Client: My target is the thioredoxin domain of the thiol:disulfide interchange protein TxlA homolog from Synechocystis sp.: SLEAQAQRAIPLATALDNGRPTLVEFYADWCTSCQAMAPDLAELKKNYGGSVNFAMLNVDNNKWLPEVLRYRVDGIPHFVYLDDTGTAIAESIGEQPLRVLEQNITALVA

My starting nanobody, numbered sequentially, is: DVQLQESGGGLVQAGGSLRLSCAASGSIDDLKILGWWRQAPGKEREFVARIISDGTINLADSVKGRFTISIDSAENTLALQMNRLKPEDTAVYYCFAMRQRSYWGQGTQVTVSS

Predicted starting complex, target first:
């Protein structure tokens, strides 16, 4: 489930410090598109979790307002692809097919 | 499919007050995050205030103690009460809402003269 994924997700600070690229998902518990994508993201975590961090930032959490502003989060789900130095190199906005997410993730680890 | 229209902007002397309103085309109760952002000339759009899905209010540090955000259920509007205005508050103020996608109003100019 989306909530279970969020509870188990790597903290962003840890993800930015461990030398791996990171997929950041901006979400909210009330986001039906985010819920619909959760199974696809679970599959990606299974396949890429050894090489890519998967961080989840709840837009309702005031702690993440700086990140919401920084990445101009204008709708959810919103995905930001960070390279191993923490630099954003791509983003995906709104509900996406699994293949689009996977394309960006494979580009991130290449 | 959600339209937002701001009103209440204008010219005011420093120390004065203004109240902005934002009317939504549908029920405001269906929106999950409601808020105000502002943009001064030559600067990036910045956060001012919001009400999130559980009713919690967040305010930018620069406006705490001076601005109050509220929902007027009877009028189906979001309001921003701005007190003790400063020239630094001069900006176009945008109403913002999120249900899943974000929606923005056209903006209303607030000008604070010294």
């Amino acid at each position: 489930s989306l909530e279970a994924q969020a509870q188990r997700a790597i903290p962003l600070a840890t993800a930015l410090d461990n030398g791996r690229p990171t997929l950041v998902e901006f979400y909210a518990d009330w986001c039906t598109s985010c819920q619909a994508m959760a199974p696809d993201l679970a599959e990606l975590k299974k396949n890429y979790g050894g090489s890519v961090n998967f961080a989840m930032l709840n837009v309702d959490n005031n702690k993440w307002l700086p990140e919401v502003l920084r990445y101009r989060v204008d709708g959810i789900p919103h995905f930001v692809y960070l390279d191993d130095t923490g630099t954003a190199i791509a983003e995906s906005i709104g509900e996406q097919p699994l293949r689009v997410l996977e394309q960006n993730i494979t580009a991130l680890v290449a | 499919d959600v339209q937002l229209q701001e009103s209440g902007g204008g010219l005011v002397q420093a120390g004065g007050s203004l109240r902005l309103s934002c009317a939504a085309s549908g029920s405001i109760d269906d929106l999950k995050i409601l808020g105000w952002w502002r943009q001064a000339p030559g600067k990036e759009r910045e956060f001012v205030a919001r009400i999130i899905s559980d009713g919690t209010i967040n305010l930018a540090d620069s406006v705490k103690g001076r601005f109050t955000i509220s929902i007027d259920s009877a009028e189906n509007t979001l309001a921003l009460q701005m007190n003790r205005l400063k020239p630094e508050d001069t900006a176009v103020y945008y109403c913002f809402a999120m249900r899943q996608r974000s929606y923005w109003g056209q903006g209303t100019q607030v000008t604070v003269s010294s």

Consultant: Every structure and outcome here is a prediction, with no measured affinity behind it.

Client: What does I52Y+S53A do in the nanobody's CDR2?

Consultant: It ranks lower, and the modelled complex becomes uncertain. In the parent, the best design so far, Ile52 rests against the target's Asp60 and Ser53 hydrogen-bonds to it. Alanine lacks that hydroxyl and tyrosine adds bulk, so either could be responsible.

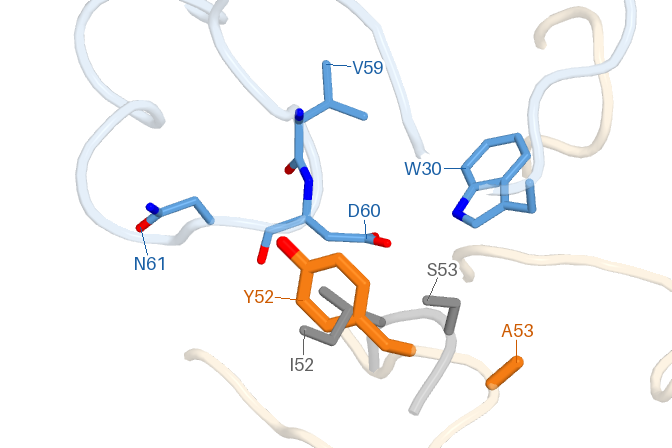
I52Y+S53A is overlaid on the parent's pose near target Trp30 and Asp60, with old side chains gray, new ones orange and target residues blue. Here and below, any dashes link polar atoms that lie close in one sampled model; a bond that most other predictions lack is treated as absent in the text.

Client: And S53L+N58Y, also in CDR2?

Consultant: This is predicted to bind worse, with no reliable placement. Leucine cannot replace serine's side-chain bond to the target's Asp60, and tyrosine may crowd target Asn62, which Asn58 touches.

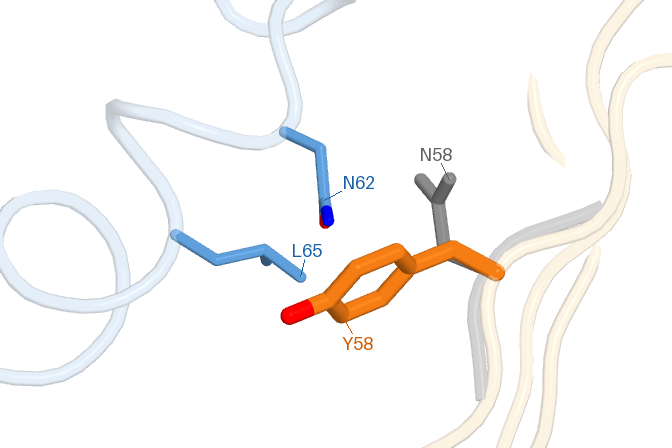
N58Y is laid onto the parent's pose beside target Asn62 and Leu65.

Client: What about K32G in CDR1 with I52R?

Consultant: The pair ranks lower. Glycine removes the side chain lying against the target's Trp30. Arginine could in principle pair with target Asp60, but the structure is too uncertain to show that.

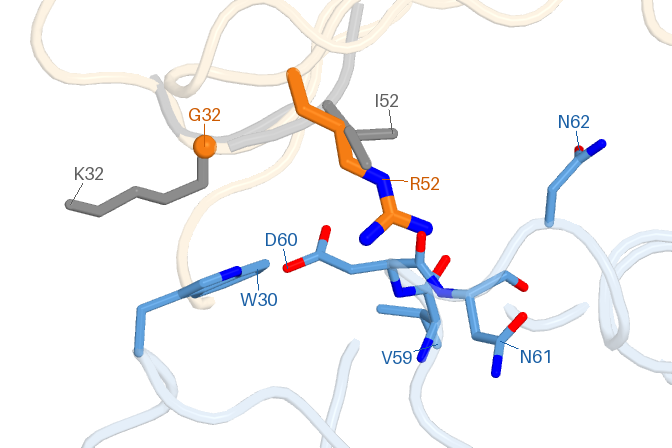
K32G+I52R is superimposed on the parent's pose near target Trp30 and Asp60.

Client: How does I33V+S53G fare?

Consultant: It is predicted to bind worse, and its position is unresolved. Valine shortens a CDR1 side chain touching the target's Trp30, while glycine drops the hydroxyl that bonds to target Asp60. Either loss could matter.

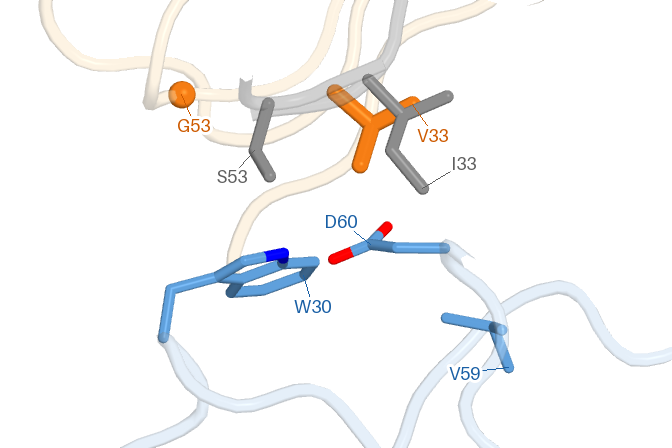
I33V+S53G is shown with target Trp30, Val59 and Asp60.

Client: What happens with R99K+Q100E in CDR3?

Consultant: It ranks far higher and becomes the parent. Position 99 only grazes the target's Trp30 either way. Glu100 keeps glutamine's hydrogen bonds to target Thr32 and Ser33 and its backbone pairing with Ile76. It also touches target Cys31 and bonds to the backbone of Thr32 and Ser33, although our Met98 loses target Ile76. A carboxylate suits exposed backbone NH groups at the start of a helix, so I suspect Glu100, but this step cannot separate the changes.

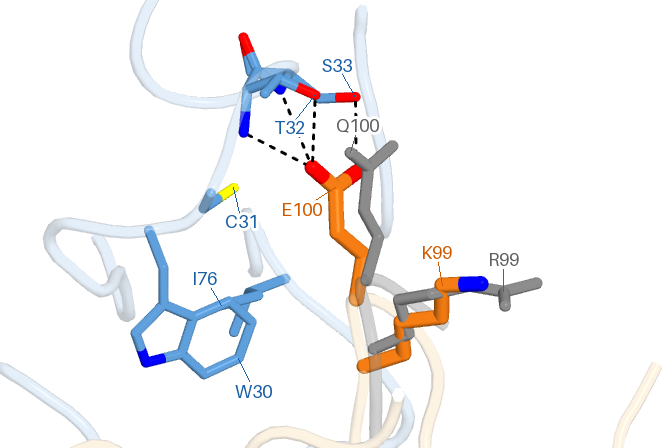
R99K+Q100E appears with target Trp30, Cys31, Thr32, Ser33 and Ile76.

Client: And R50M+N58S in CDR2?

Consultant: That ranks far lower, without a dependable structure. Arg50 hydrogen-bonds to the backbone of the target's Val59 and lies against Leu65. Methionine could supply the packing but not the bond, though the shortening at 58 may also contribute.

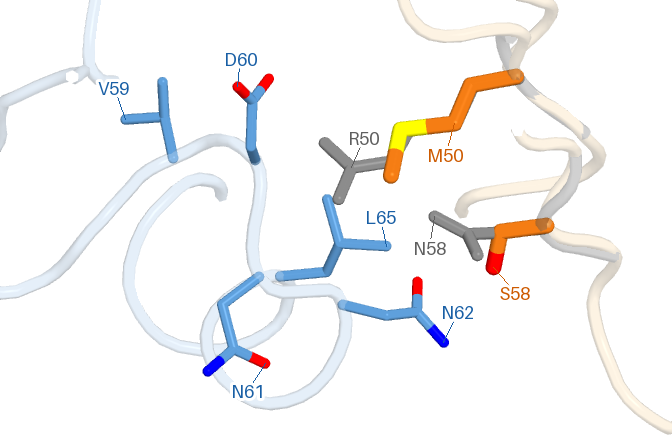
R50M+N58S is laid onto the parent's pose near target Val59, Asn62 and Leu65.

Client: What does S102G do in CDR3?

Consultant: It is predicted to bind far better, so we keep it. In the parent, Ser102 simply rests against the target's Asp74, whereas Gly102 forms a backbone-to-backbone hydrogen bond with it. Our Phe96 now reaches Asp74 and Met98 reaches target Gly75 and Ile76, while our Asn58 leaves target Asn62. Removing the side chain probably lets CDR3 settle closer.

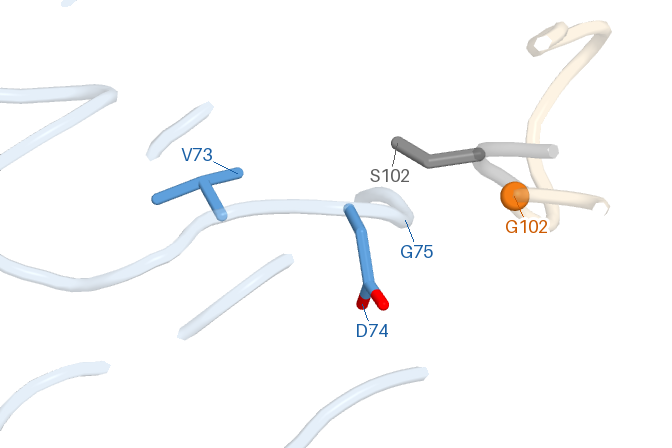
S102G is shown beside target Val73, Asp74 and Gly75.

Client: How about K32I+S53Y?

Consultant: The design ranks far lower and has no trustworthy pose. Isoleucine replaces the lysine on the target's Trp30. Ser53 holds target Asp60 through both backbone and side chain, an arrangement tyrosine may be too long to reproduce.

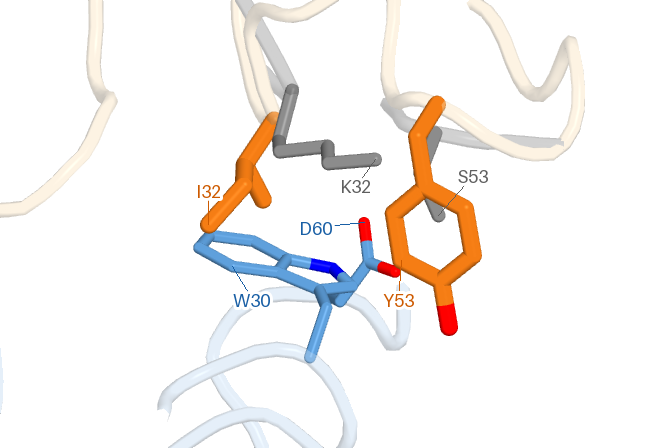
K32I+S53Y is overlaid on the parent's pose by target Trp30 and Asp60.

Client: And I33L+S53T?

Consultant: It ranks about level, and the parent stays. Leu33 keeps isoleucine's contacts with the target's Trp30 and Val59 and adds Asp60. Thr53 preserves both bonds to Asp60 and adds one to Trp30. Similar chemistry seems tolerated, but the extra contacts bring no clear gain.

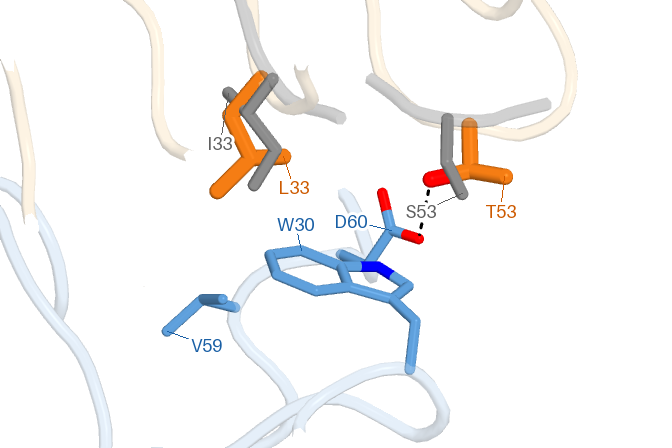
I33L+S53T is drawn with target Trp30, Val59 and Asp60.

Client: What comes of I52P+G102N?

Consultant: Predicted binding is far worse. Pro52 still touches the target's Asp60, and Asn102 keeps the backbone pairing with target Asp74 while adding bonds to it and Val73. However, our Phe96 and Met98 both lose Asp74, and CDR2 contacts shift toward target Asn62. Asparagine may displace its neighbors, or proline may distort CDR2.

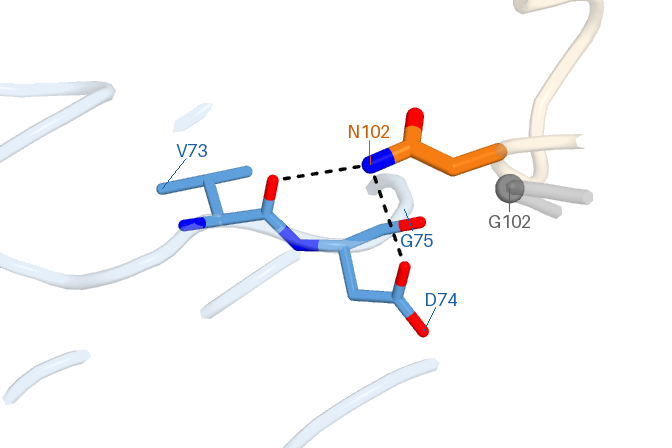
G102N appears beside target Val73, Asp74 and Gly75.

Client: What about I33Y+S53F?

Consultant: This ranks lower. Tyr33 keeps the target's Val59 but loses Trp30. Phe53 lies against Trp30 and Asp60, without serine's hydrogen bonds. Our Arg50 gains a bond to Asp60's backbone, but it and Asn58 leave target Leu65, suggesting that the rings unsettle the fit.

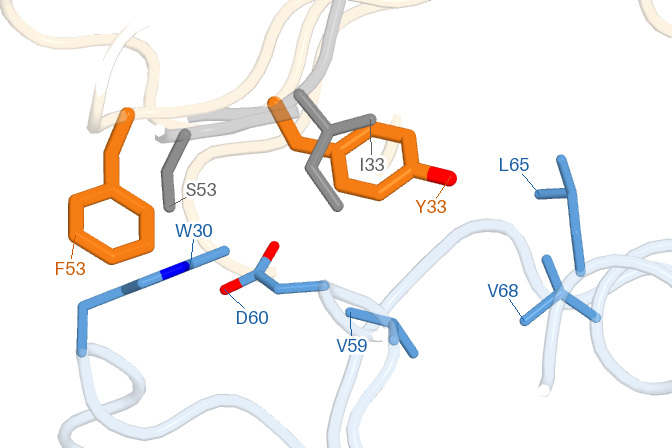
I33Y+S53F is shown near target Trp30, Val59, Asp60 and Leu65.

Client: And I52A+K99R?

Consultant: Predicted binding is essentially unchanged, so the parent stands. Ala52 makes only marginal contact with the target's Asp60, our Ser53 gains a bond to target Trp30, and Arg99 skims Trp30 as lysine does. Unless the effects cancel, neither isoleucine's packing nor the choice at 99 matters much.

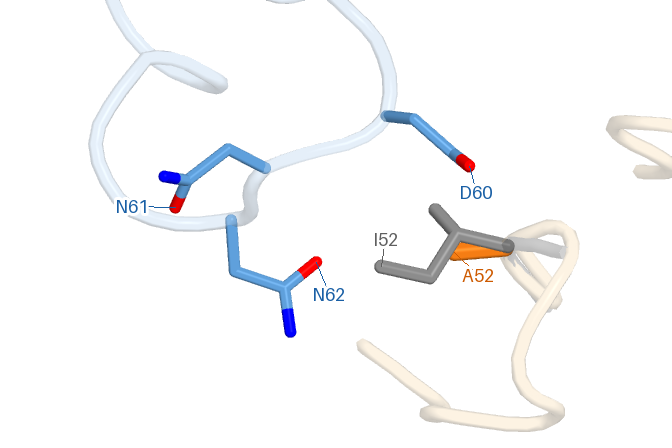
I52A is drawn with target Asp60, Asn61 and Asn62.

Client: How does K32Y+N58S do?

Consultant: It ranks higher and is the new parent. Tyr32 takes over lysine's contact with the target's Trp30, plausibly a better match for an aromatic ring. Ser58 trades asparagine's packing on target Leu65 for a hydrogen bond to Asn62, which our Arg50 now bonds to as well. Either change could explain the gain.

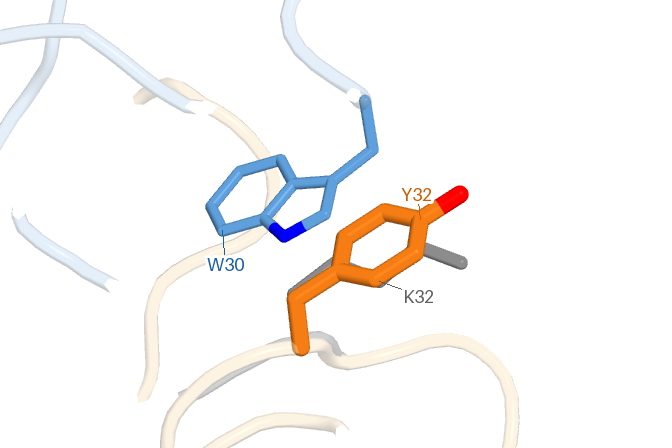
K32Y is shown against target Trp30.

Client: What does G102T do?

Consultant: It is predicted to bind far worse. Threonine touches the target's Asp74 and bonds to its backbone, but glycine's backbone-to-backbone pairing disappears. Our Phe96 loses Asp74, and Met98 loses target Gly75 and Ile76. As with serine and asparagine, a side chain here seems to cost its neighbors their packing.

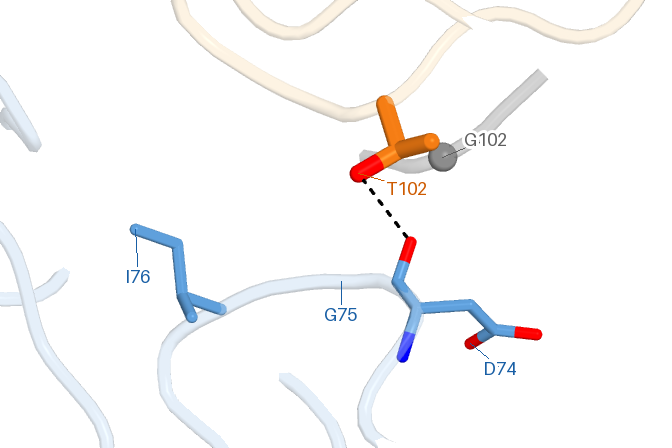
G102T appears with target Asp74, Gly75 and Ile76.

Client: And T56I in CDR2 with G102P?

Consultant: The result ranks far lower, with no convincing complex. Thr56 only brushes the target's Asn62. Proline is the likelier cause, since it restricts the backbone and lacks an NH for pairing with target Asp74.

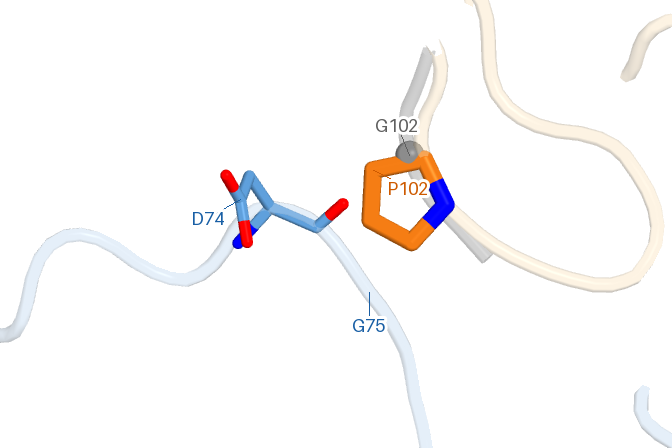
G102P is superimposed on the parent's pose beside target Asp74 and Gly75.

Client: What about I52Y alone?

Consultant: It ranks far lower, and the nanobody cannot be placed reliably. Isoleucine fits against the target's Asp60 and alanine appears tolerated, so I infer that there is too little room for tyrosine.

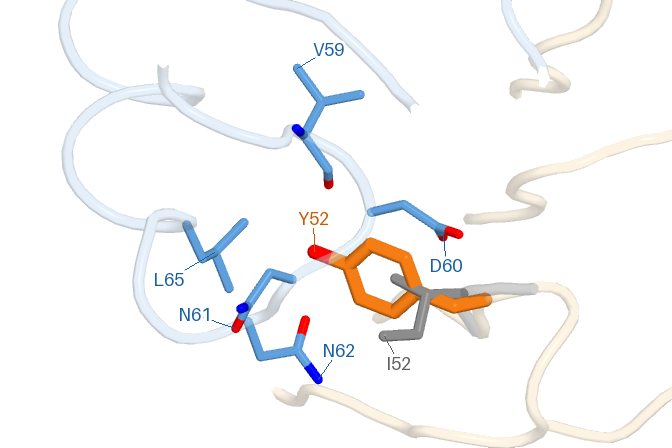
I52Y is laid onto the parent's pose near target Asp60, Asn61 and Asn62.

Client: And E100Q?

Consultant: Predicted binding becomes far worse, and the pose is uncertain. Glutamine is nearly the same size as glutamate but neutral, which suggests that the charge matters in bonding to the target's Thr32 and Ser33. This supports Glu100 as the source of the earlier gain from R99K+Q100E.

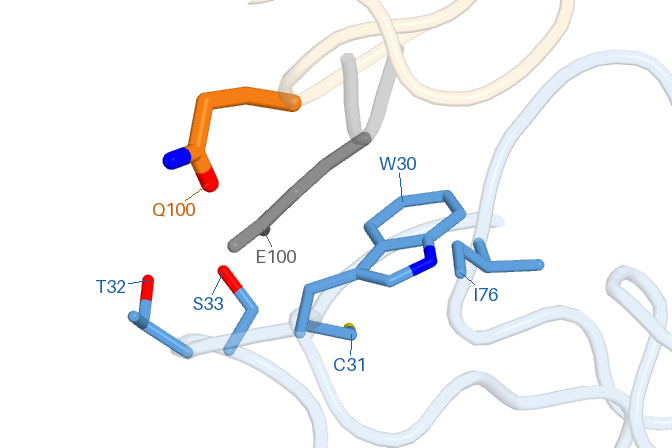
E100Q is overlaid on the parent's pose by target Cys31, Thr32, Ser33 and Ile76.

Client: How does R50H fare?

Consultant: It ranks far lower, leaving the arrangement in doubt. Arg50 bonds to the target's Val59 backbone and Asn62 while resting on Leu65. Histidine is probably too short to do all three. The methionine variant also points to a need for arginine's long, hydrogen-bonding side chain.

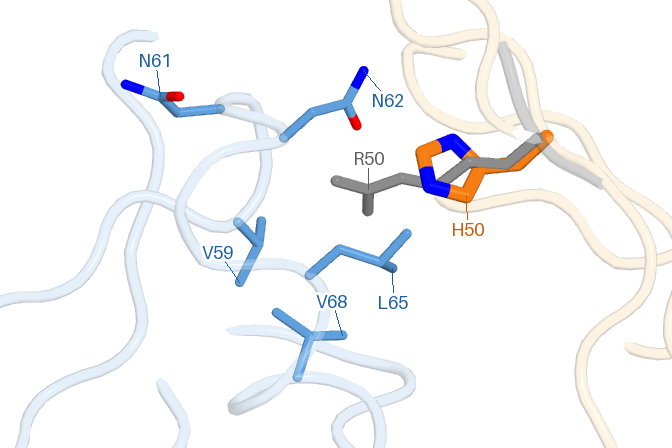
R50H is laid onto the parent's pose near target Val59, Asn62 and Leu65.

Client: Which design is best overall?

Consultant: The one carrying K32Y+N58S+R99K+Q100E+S102G ranks far higher than the start and has a confidently predicted interface: DVQLQESGGGLVQAGGSLRLSCAASGSIDDLYILGWWRQAPGKEREFVARIISDGTISLADSVKGRFTISIDSAENTLALQMNRLKPEDTAVYYCFAMKERGYWGQGTQVTVSS

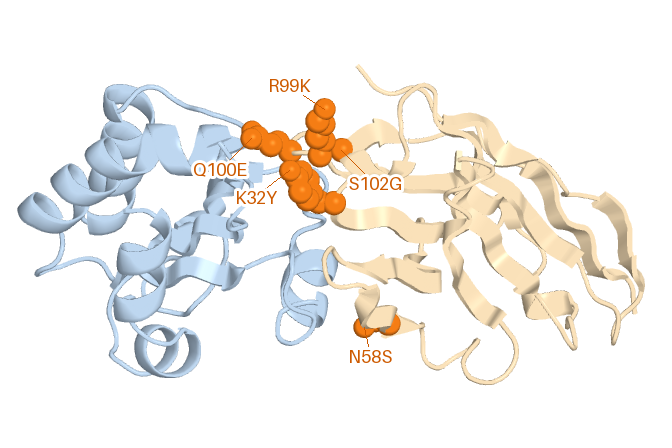
The final complex shows the target in pale blue, the nanobody in pale orange and the changed side chains as orange spheres.

Client: What does this target want from a binder?

Consultant: The predictions most clearly favor three nanobody residues: Glu100 to bond with the target's Thr32 and Ser33, Gly102 to pair closely with Asp74, and Arg50 to span Val59, Asn62 and Leu65.

On evidence from paired changes, they favor serine or threonine at 53 for target Asp60, and Tyr32 with isoleucine or leucine at 33 for Trp30, alongside Ser58 for Asn62.

Other modelled contacts are untested by any change. Our Phe96, Met98 and Trp104 gather around target Asp74. Framework Trp37 and Phe47 cover the target's Leu65 and Leu69 patch, and our Glu44 forms a salt bridge with its Arg72.

The predictions argue against neutralizing 100, shortening 50, adding a side chain at 102, putting tyrosine at 52 or removing the small hydroxyl side chain at 53.